Side-chain replacements in a nanobody designed against a thermostable hemolysin

The target was a thermostable hemolysin from Hyphomicrobiales.

Target sequence: MRVTIIPRNDDLRLRAEKLIAEVYARHYAARITTFPDTLVSRIGADNAIDCAAGLRFAADGFFSEVYLDAPVDVLLSALRRHPVRRGKIFEVTSLASRAPQLVGSFLRKIIACGEAAGFEWAVFTATAPLKALLERLNLPLAPLADADRSRVANPEAWGSYYTLAPRVYAVHRDGIGACMGRQARASAHG

Starting nanobody, numbered sequentially along the chain: QVQLQESGGGLVQAGGSLRLSCAASGSISSIIYSGWYRQAPGKQRELLASITSSGRTYYADSVKDRFTISRDNAKNTVYLQINSLKPEDTAVYYCNSLIVLRDLDLEGYWGQGTQVTVSS

Structure prediction before any mutation:
């Protein structure tokens, strides 16, 4: 699976933004016009973009924290009863796919790459249909909060998104198979 | 295959400065995220600073006013300027990165570390 970053190639960036906007328009009647600084894509057959998502790091701030009553690292520290450092969390946002069956493998690849680079947690907001899909694929989701539409500045831009009961979830690195990250760690030491 | 190589460590007097470098080599398309960590004997590895491809930075409170992270995209190198060094800054310093390879695969990497020793 090819997963690429799109701040340095204007054509790929625009195509990834278009996929995200089209998927959100089709599914939610949403008008998504702003995107994270960092986008990742799955490049499929015929070099089409099959999946796209935004990545946010501690330096960017985490969008999903708008729904939380405390910083995400504080909530995760309480859940695990030991410190979770903010710099070891990253967020996946704006997740979009042309086909539902690709979502799980795309998200697993992103989280595995994060684990290989020292991240311990991925955080994202998922609608109930997406959550159900990820559970069928055995991704172990820890719920953190409901994603209440009253918490965002312009909820009308999201169309019907909030009618699908979105929640903020976290996934720990140990919930993803370790084999996806082994080659990258060996390369870093080789 | 990609390697990260730290350099710039060594022995320095308290109050001194060092500039650590993390050079990435291999078939690289871009570096999207880099971090600097340290690990003192008997302690957990601690994130000190990070930088994104757009240049946004994050600093741990413990080093916020003394350390500066920067990057040189043309050299695929990330730097950590460490100033006003104290004996408690003695540690092995590691870099890591999320890297897009030329085949467009995304991978995470760590360097081998560079020793920083601060004498009083």
């Amino acid at each position: 699976m090819r997963v690429t970053i799109i701040p340095r190639n204007d054509d790929l960036r625009l195509r990834a933004e278009k996929l995200i906007a089209e998927v959100y328009a089709r599914h939610y009647a949403a008008r998504i016009t702003t995107f994270p600084d960092t986008l990742v894509s799955r490049i499929g057959a015929d070099n089409a973009i099959d999946c796209a998502a935004g990545l946010r790091f501690a330096a960017d701030g985490f969008f999903s924290e708008v729904y939380l009553d405390a910083p995400v690292d504080v909530l995760l520290s309480a859940l695990r009863r030991h410190p979770v450092r903010r710099g070891k969390i990253f967020e996946v946002t704006s997740l979009a796919s042309r086909a539902p069956q690709l979502v799980g493998s795309f998200l697993r690849k992103i989280i595995a790459c994060g684990e290989a680079a020292g991240f311990e947690w991925a955080v994202f907001t998922a609608t109930a249909p997406l959550k159900a899909l990820l559970e069928r694929l055995n991704l172990p989701l820890a719920p953190l909060a409901d994603a209440d539409r009253s918490r965002v500045a312009n909820p009308e831009a999201w169309g019907s998104y909030y009618t699908l009961a979105p929640r903020v979830y976290a996934v720990h690195r140990d919930g993803i198979g370790a084999c996806m990250g082994r080659q990258a760690r060996a390369s870093a030491h080789g | 295959q990609v390697q990260l190589q730290e350099s710039g460590g060594g022995l320095v007097q308290a109050g001194g400065s060092l500039r650590l470098s993390c050079a990435a080599s291999g078939s690289i398309s871009s570096i999207i995220y880099s971090g600097w960590y340290r690990q003192a004997p008997g302690k957990q590895r601690e994130l000190l600073a990070s930088i994104t491809s757009s240049g946004r930075t994050y600093y741990a409170d413990s080093v916020k006013d003394r350390f500066t992270i920067s990057r040189d995209n043309a050299k695929n190198t990330v730097y950590l300027q460490i100033n006003s060094l104290k004996p408690e800054d003695t540690a092995v310093y590691y870099c890591n990165s999320l890297i897009v390879l030329r085949d467009l695969d995304l991978e995470g990497y760590w360097g081998q570390g560079t020793q920083v020793t601060v004498s009083s």

All structures and outcomes described here were predicted by computation, and none was measured in an assay.

The first mutant, Y33->N + V100->I, scored level with the starting design, which remained the running best. In the binder's CDR1, Y33 had rested against target F57 and F119, whereas the smaller asparagine reached only F57. In CDR3, I100 kept valine's contact with target I5 and added T4. The loss and the gain may have offset each other, or neither may have mattered much.

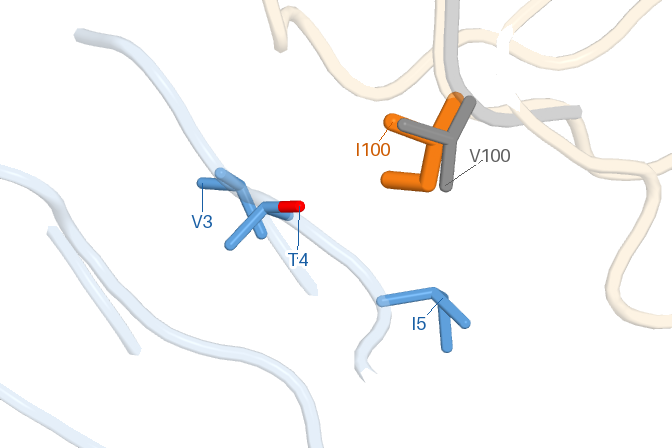
V100->I beside target V3, T4 and I5, with the old side chain in gray, the new one in orange and target residues in blue. Throughout, dashed lines are the polar contacts of just the one model drawn; the text counts only contacts that most of the models share.

T57->A, in CDR2, was predicted to be beneficial and became the running best. Threonine and alanine both only grazed target A59. Elsewhere, binder L47 gained contact with target K88, and binder R56 stopped packing against target D60. These small shifts did not clearly explain the improvement.

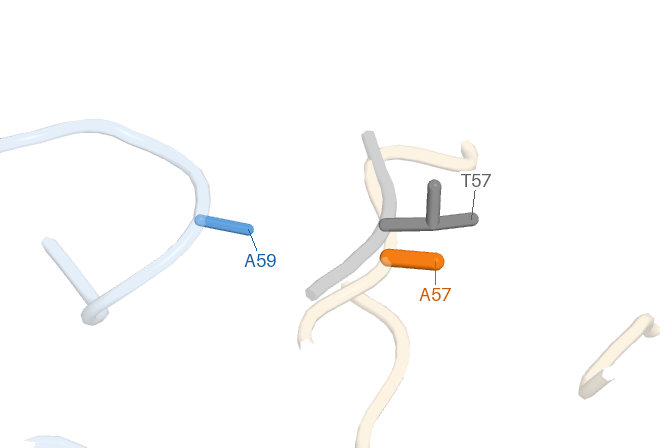
T57->A next to target A59.

V100->I + L106->Y scored far below the running best. In CDR3, L106 had lain against target V3 and C113 and formed a main-chain hydrogen bond with V3. Tyrosine additionally reached target T4, I5 and V40 but lost that bond, while I100 touched target I5 and P7 instead of T4 and I5. Since I100 had been tolerated in another pairing, the likelier cause was the bulky ring displacing the binder's backbone from the target strand.

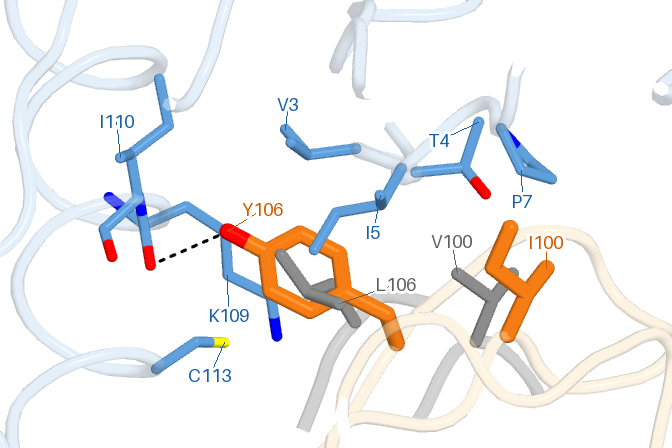
L106->Y and V100->I among target V3, T4, I5, P7, K109 and C113.

With D103->M + L104->I, the modelled interaction became much weaker. In CDR3, L104 had packed against target T4 and shared a backbone hydrogen bond with V3, while D103 had only brushed target R2. Neither new residue held a steady contact with the target. Isoleucine branches closer to the backbone than leucine and may have disturbed the pairing with the strand, although its effect was not separated from that of the methionine.

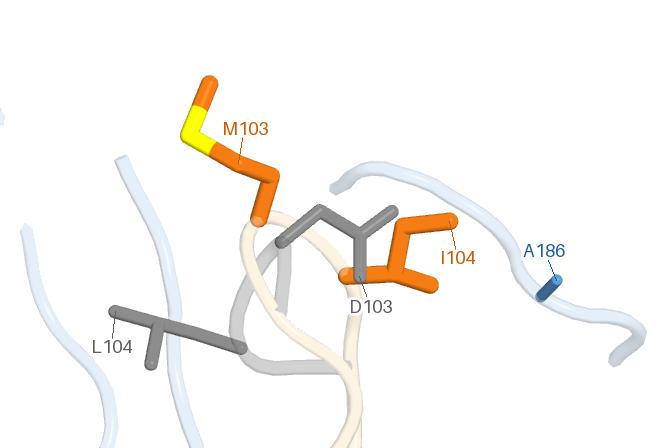
L104->I and D103->M with target A186, the old binder laid onto the new pose.

R56->F + D105->N was predicted to destabilize the complex severely. Binder R56, in CDR2, had formed a salt bridge with target D60, and binder D105, in CDR3, another with target K109. Phenylalanine made only glancing contact around target D37, A59 and D60, as did asparagine at the target's N-terminus. Removing charges that complemented the target plausibly accounted for the drop.

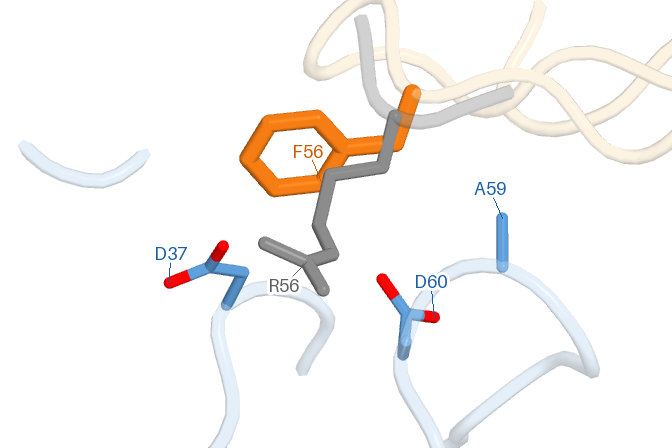
R56->F near target D37, A59 and D60.

The predicted effect of R56->F + D103->T was also strongly negative. F56 lay against target A59 but could not replace the salt bridge to D60, and T103, like the aspartate, scarcely reached target R2. Binder D105 was retained, yet its bridge to target K109 disappeared. The same ion pairs were thus lost in both F56 mutants, which left their individual importance unresolved.

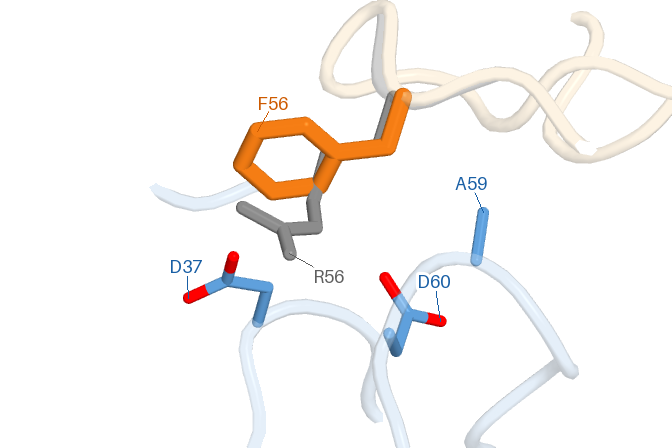
R56->F with target D37, A59 and D60.

Y58->M + S97->L scored below the running best. In CDR2, Y58 had covered target A58, R86 and G87 and hydrogen-bonded to the G87 backbone. Methionine touched only target A58 and A59, suggesting that the ring and its hydroxyl were better suited to reaching the loop. In CDR3, L97 lost serine's marginal contact with target A117, and the neighbouring binder L98 came away from target F57, so either replacement could have contributed.

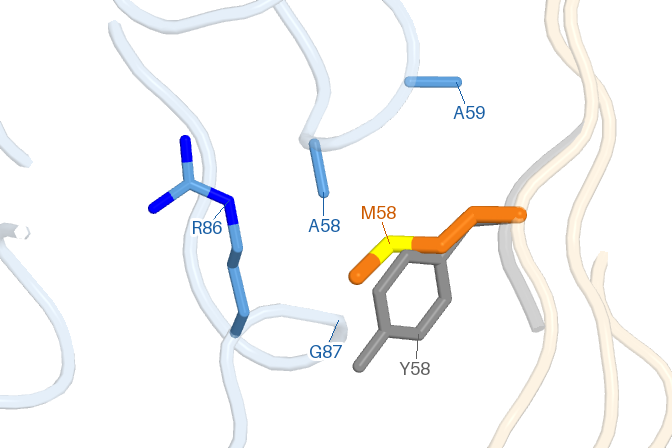
Y58->M beside target A58, A59, R86 and G87.

T52->K + A57->R was predicted to be highly deleterious. In CDR2, K52 kept threonine's contact with target F57 and added salt bridges to D37 and D60 and a hydrogen bond to T38, while R57 stayed at the fringe near target A59. However, binder Y58 lost its hold on target R86 and its hydrogen bond to G87, and binder L47 left target K88. Crowding more long, positive side chains around binder R56 may have cost more than the new bonds returned.

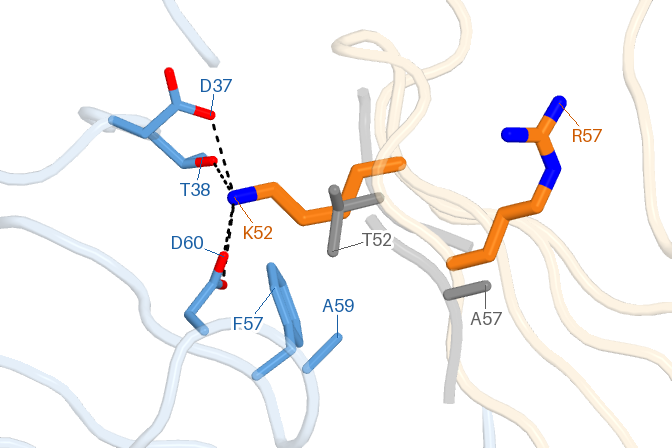
T52->K and A57->R with target D37, T38, F57, A59 and D60.

The modelled interaction weakened with S97->L + V100->S. Serine at position 100 exchanged valine's packing against target T4 and I5 for a hydrogen bond to T4. L97 again found no lasting partner, binder L98 again lost target F57, and binder N96 lost its hydrogen bond to the backbone of target A117. The recurring change at L98 suggested that leucine at 97 disturbed the start of CDR3.

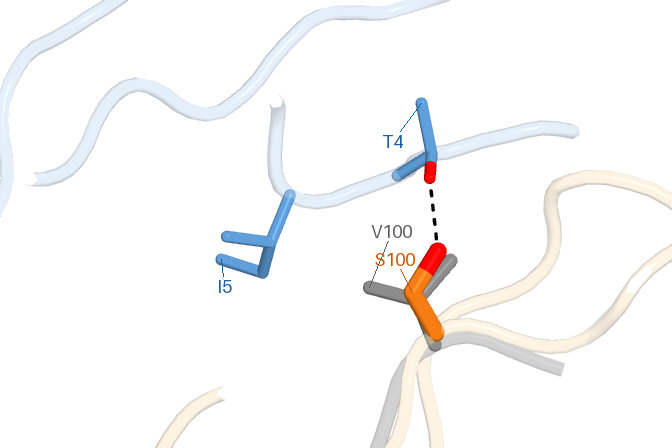
V100->S next to target T4 and I5.

On its own, V100->N had a negative predicted effect. Asparagine stayed against target I5 and formed hydrogen bonds with T4 and the I5 backbone. Binder L106 gained contact with target I5, but neither position 100 nor binder L104 packed against T4 any longer. In this background, the new bonds apparently did not repay the lost packing and the cost of taking an amide out of water.

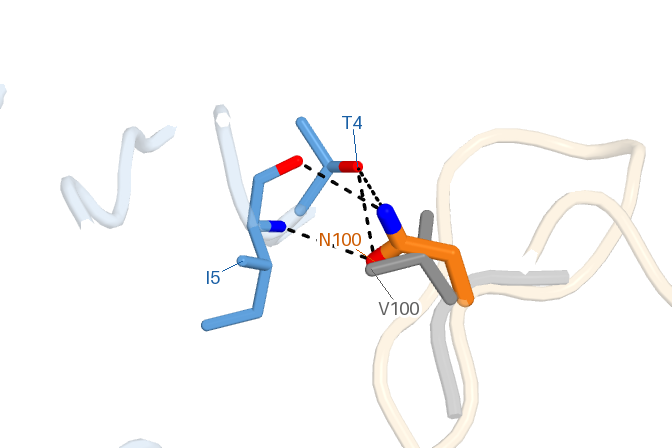
V100->N next to target T4 and I5.

Y33->L + E107->S was predicted to be neutral and was not carried forward. Leucine preserved tyrosine's contacts with target F57 and F119, as a hydrophobic side chain reasonably could. In CDR3, S107 gave up glutamate's salt bridge to target K109 and only skimmed C113. That bridge therefore appeared dispensable, unless the leucine compensated for it.

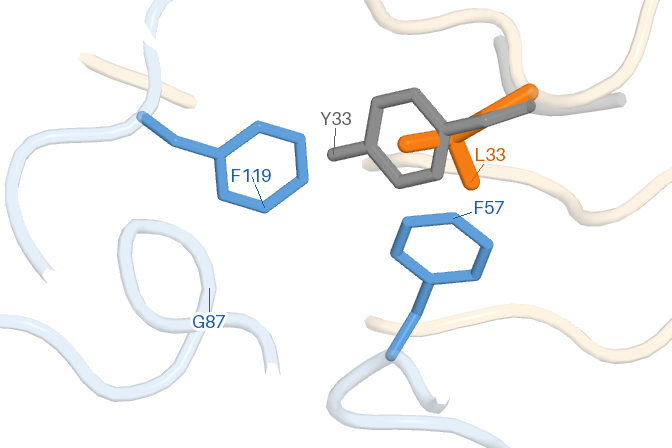
Y33->L among target F57, G87 and F119.

Y58->G + D103->E was predicted to destabilize the complex. Glycine removed the ring that had lain across target A58, R86 and G87, along with the hydrogen bond to G87, leaving only a faint contact with A59. E103 kept aspartate's charge and its marginal approach to target R2. Loss of the tyrosine was the more plausible cause, in line with the earlier methionine mutant.

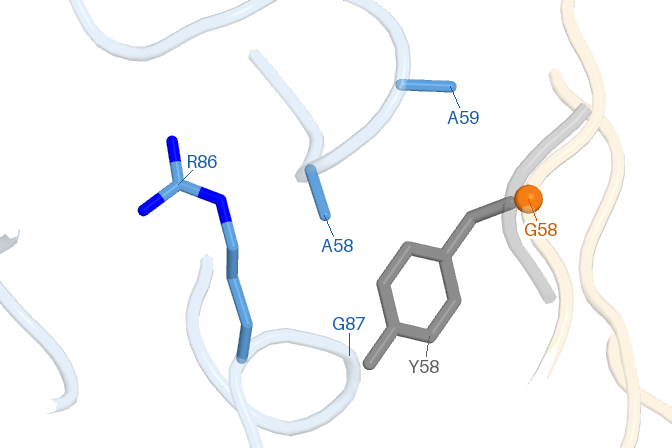
Y58->G beside target A58, A59, R86 and G87.

G55->S + E107->G scored above the running best and took its place, with both replacements joining A57. Position 55, in CDR2, had no stable contact with the target before or after. G107 lost the salt bridge to target K109 and lay just within reach of C113. The contacts did not explain the gain, which may have involved loop conformation and could not be assigned to either replacement. The result did reinforce the inference that the E107 bridge was unnecessary.

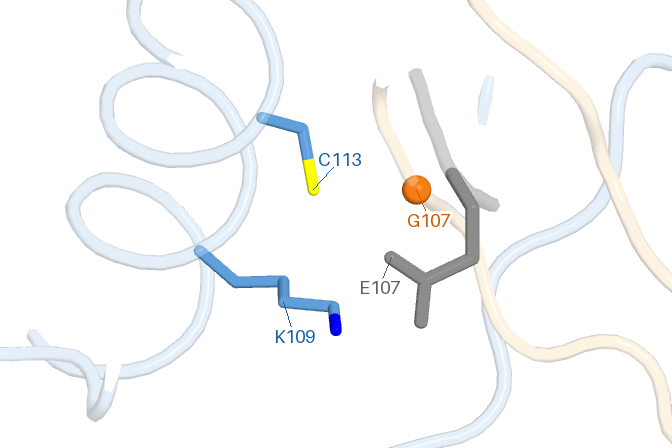
E107->G near target K109 and C113.

For L98->K + V100->E, the predicted effect was strongly negative. The mutant could not be placed reliably on the target, so its contacts could not be interpreted. In the running best, L98 sat against target F57, C113 and A117, and V100 against target T4 and I5. Burying charged groups on these largely nonpolar surfaces would be costly, which probably explained the decline.

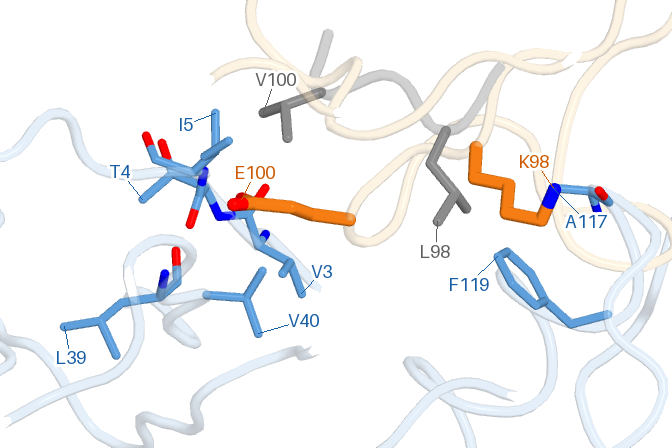
L98->K and V100->E laid onto the earlier design's pose, with target V3, T4, I5, L39, V40, A117 and F119.

Y33->H + V100->N strengthened the modelled interaction and became the running best. Histidine kept an aromatic ring against target F57 and F119. N100 again touched target I5 and hydrogen-bonded to T4 and the I5 backbone. Binder L106 gained target I5 but lost its backbone hydrogen bond to K109, and binder Y58 lost a contact with target A59. In contrast to the single V100->N mutant, binder L104 stayed against target T4. Because asparagine alone had been deleterious, the gain may have come from histidine, or from a better fit of N100 in the presence of H33, S55 and G107.

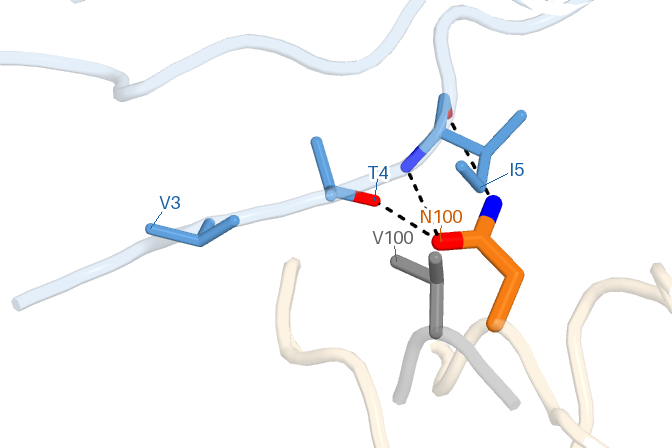
V100->N beside target V3, T4 and I5.

The best design overall carried Y33->H + G55->S + T57->A + V100->N + E107->G. It scored far above the starting nanobody, and its interface was predicted with confidence.

Final sequence: QVQLQESGGGLVQAGGSLRLSCAASGSISSIIHSGWYRQAPGKQRELLASITSSSRAYYADSVKDRFTISRDNAKNTVYLQINSLKPEDTAVYYCNSLINLRDLDLGGYWGQGTQVTVSS

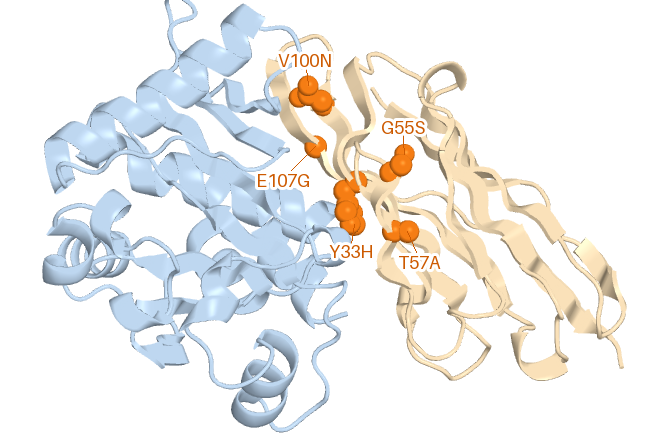
The whole final complex, with the target in pale blue, the binder in pale orange and the side chains that differ from the start as orange spheres.

Taken together, the predictions favored a CDR3 that ran along the target's N-terminal strand, with leucines at binder positions 104 and 106 and main-chain hydrogen bonding to target V3. Binder position 100 accommodated valine or, depending on its background, asparagine. Around target F57, the favored binder residues were I32, T52, a hydrophobic L98 that also reached C113 and A117, and histidine at 33, where tyrosine, leucine and asparagine were also tolerated. Binder Y58 supplied a ring against the target loop at R86 and G87, with framework L47 alongside. Binder N96, W110 and Y37 hydrogen-bonded to the target backbone from A116 to G118, although none of them was varied.

The predictions also favored a positive binder R56 facing target D37 and D60 and a negative binder D105 facing target K109, whereas small residues sufficed at binder positions 57 and 107. The changes to avoid, all inferred from paired replacements, were charges at 98 and 100, extra positive residues at 52 and 57, isoleucine at 104, tyrosine at 106, leucine at 97, and removal of Y58 or of the R56 and D105 salt bridges. Added contacts tended not to help when they came at the expense of the backbone pairing or the existing packing.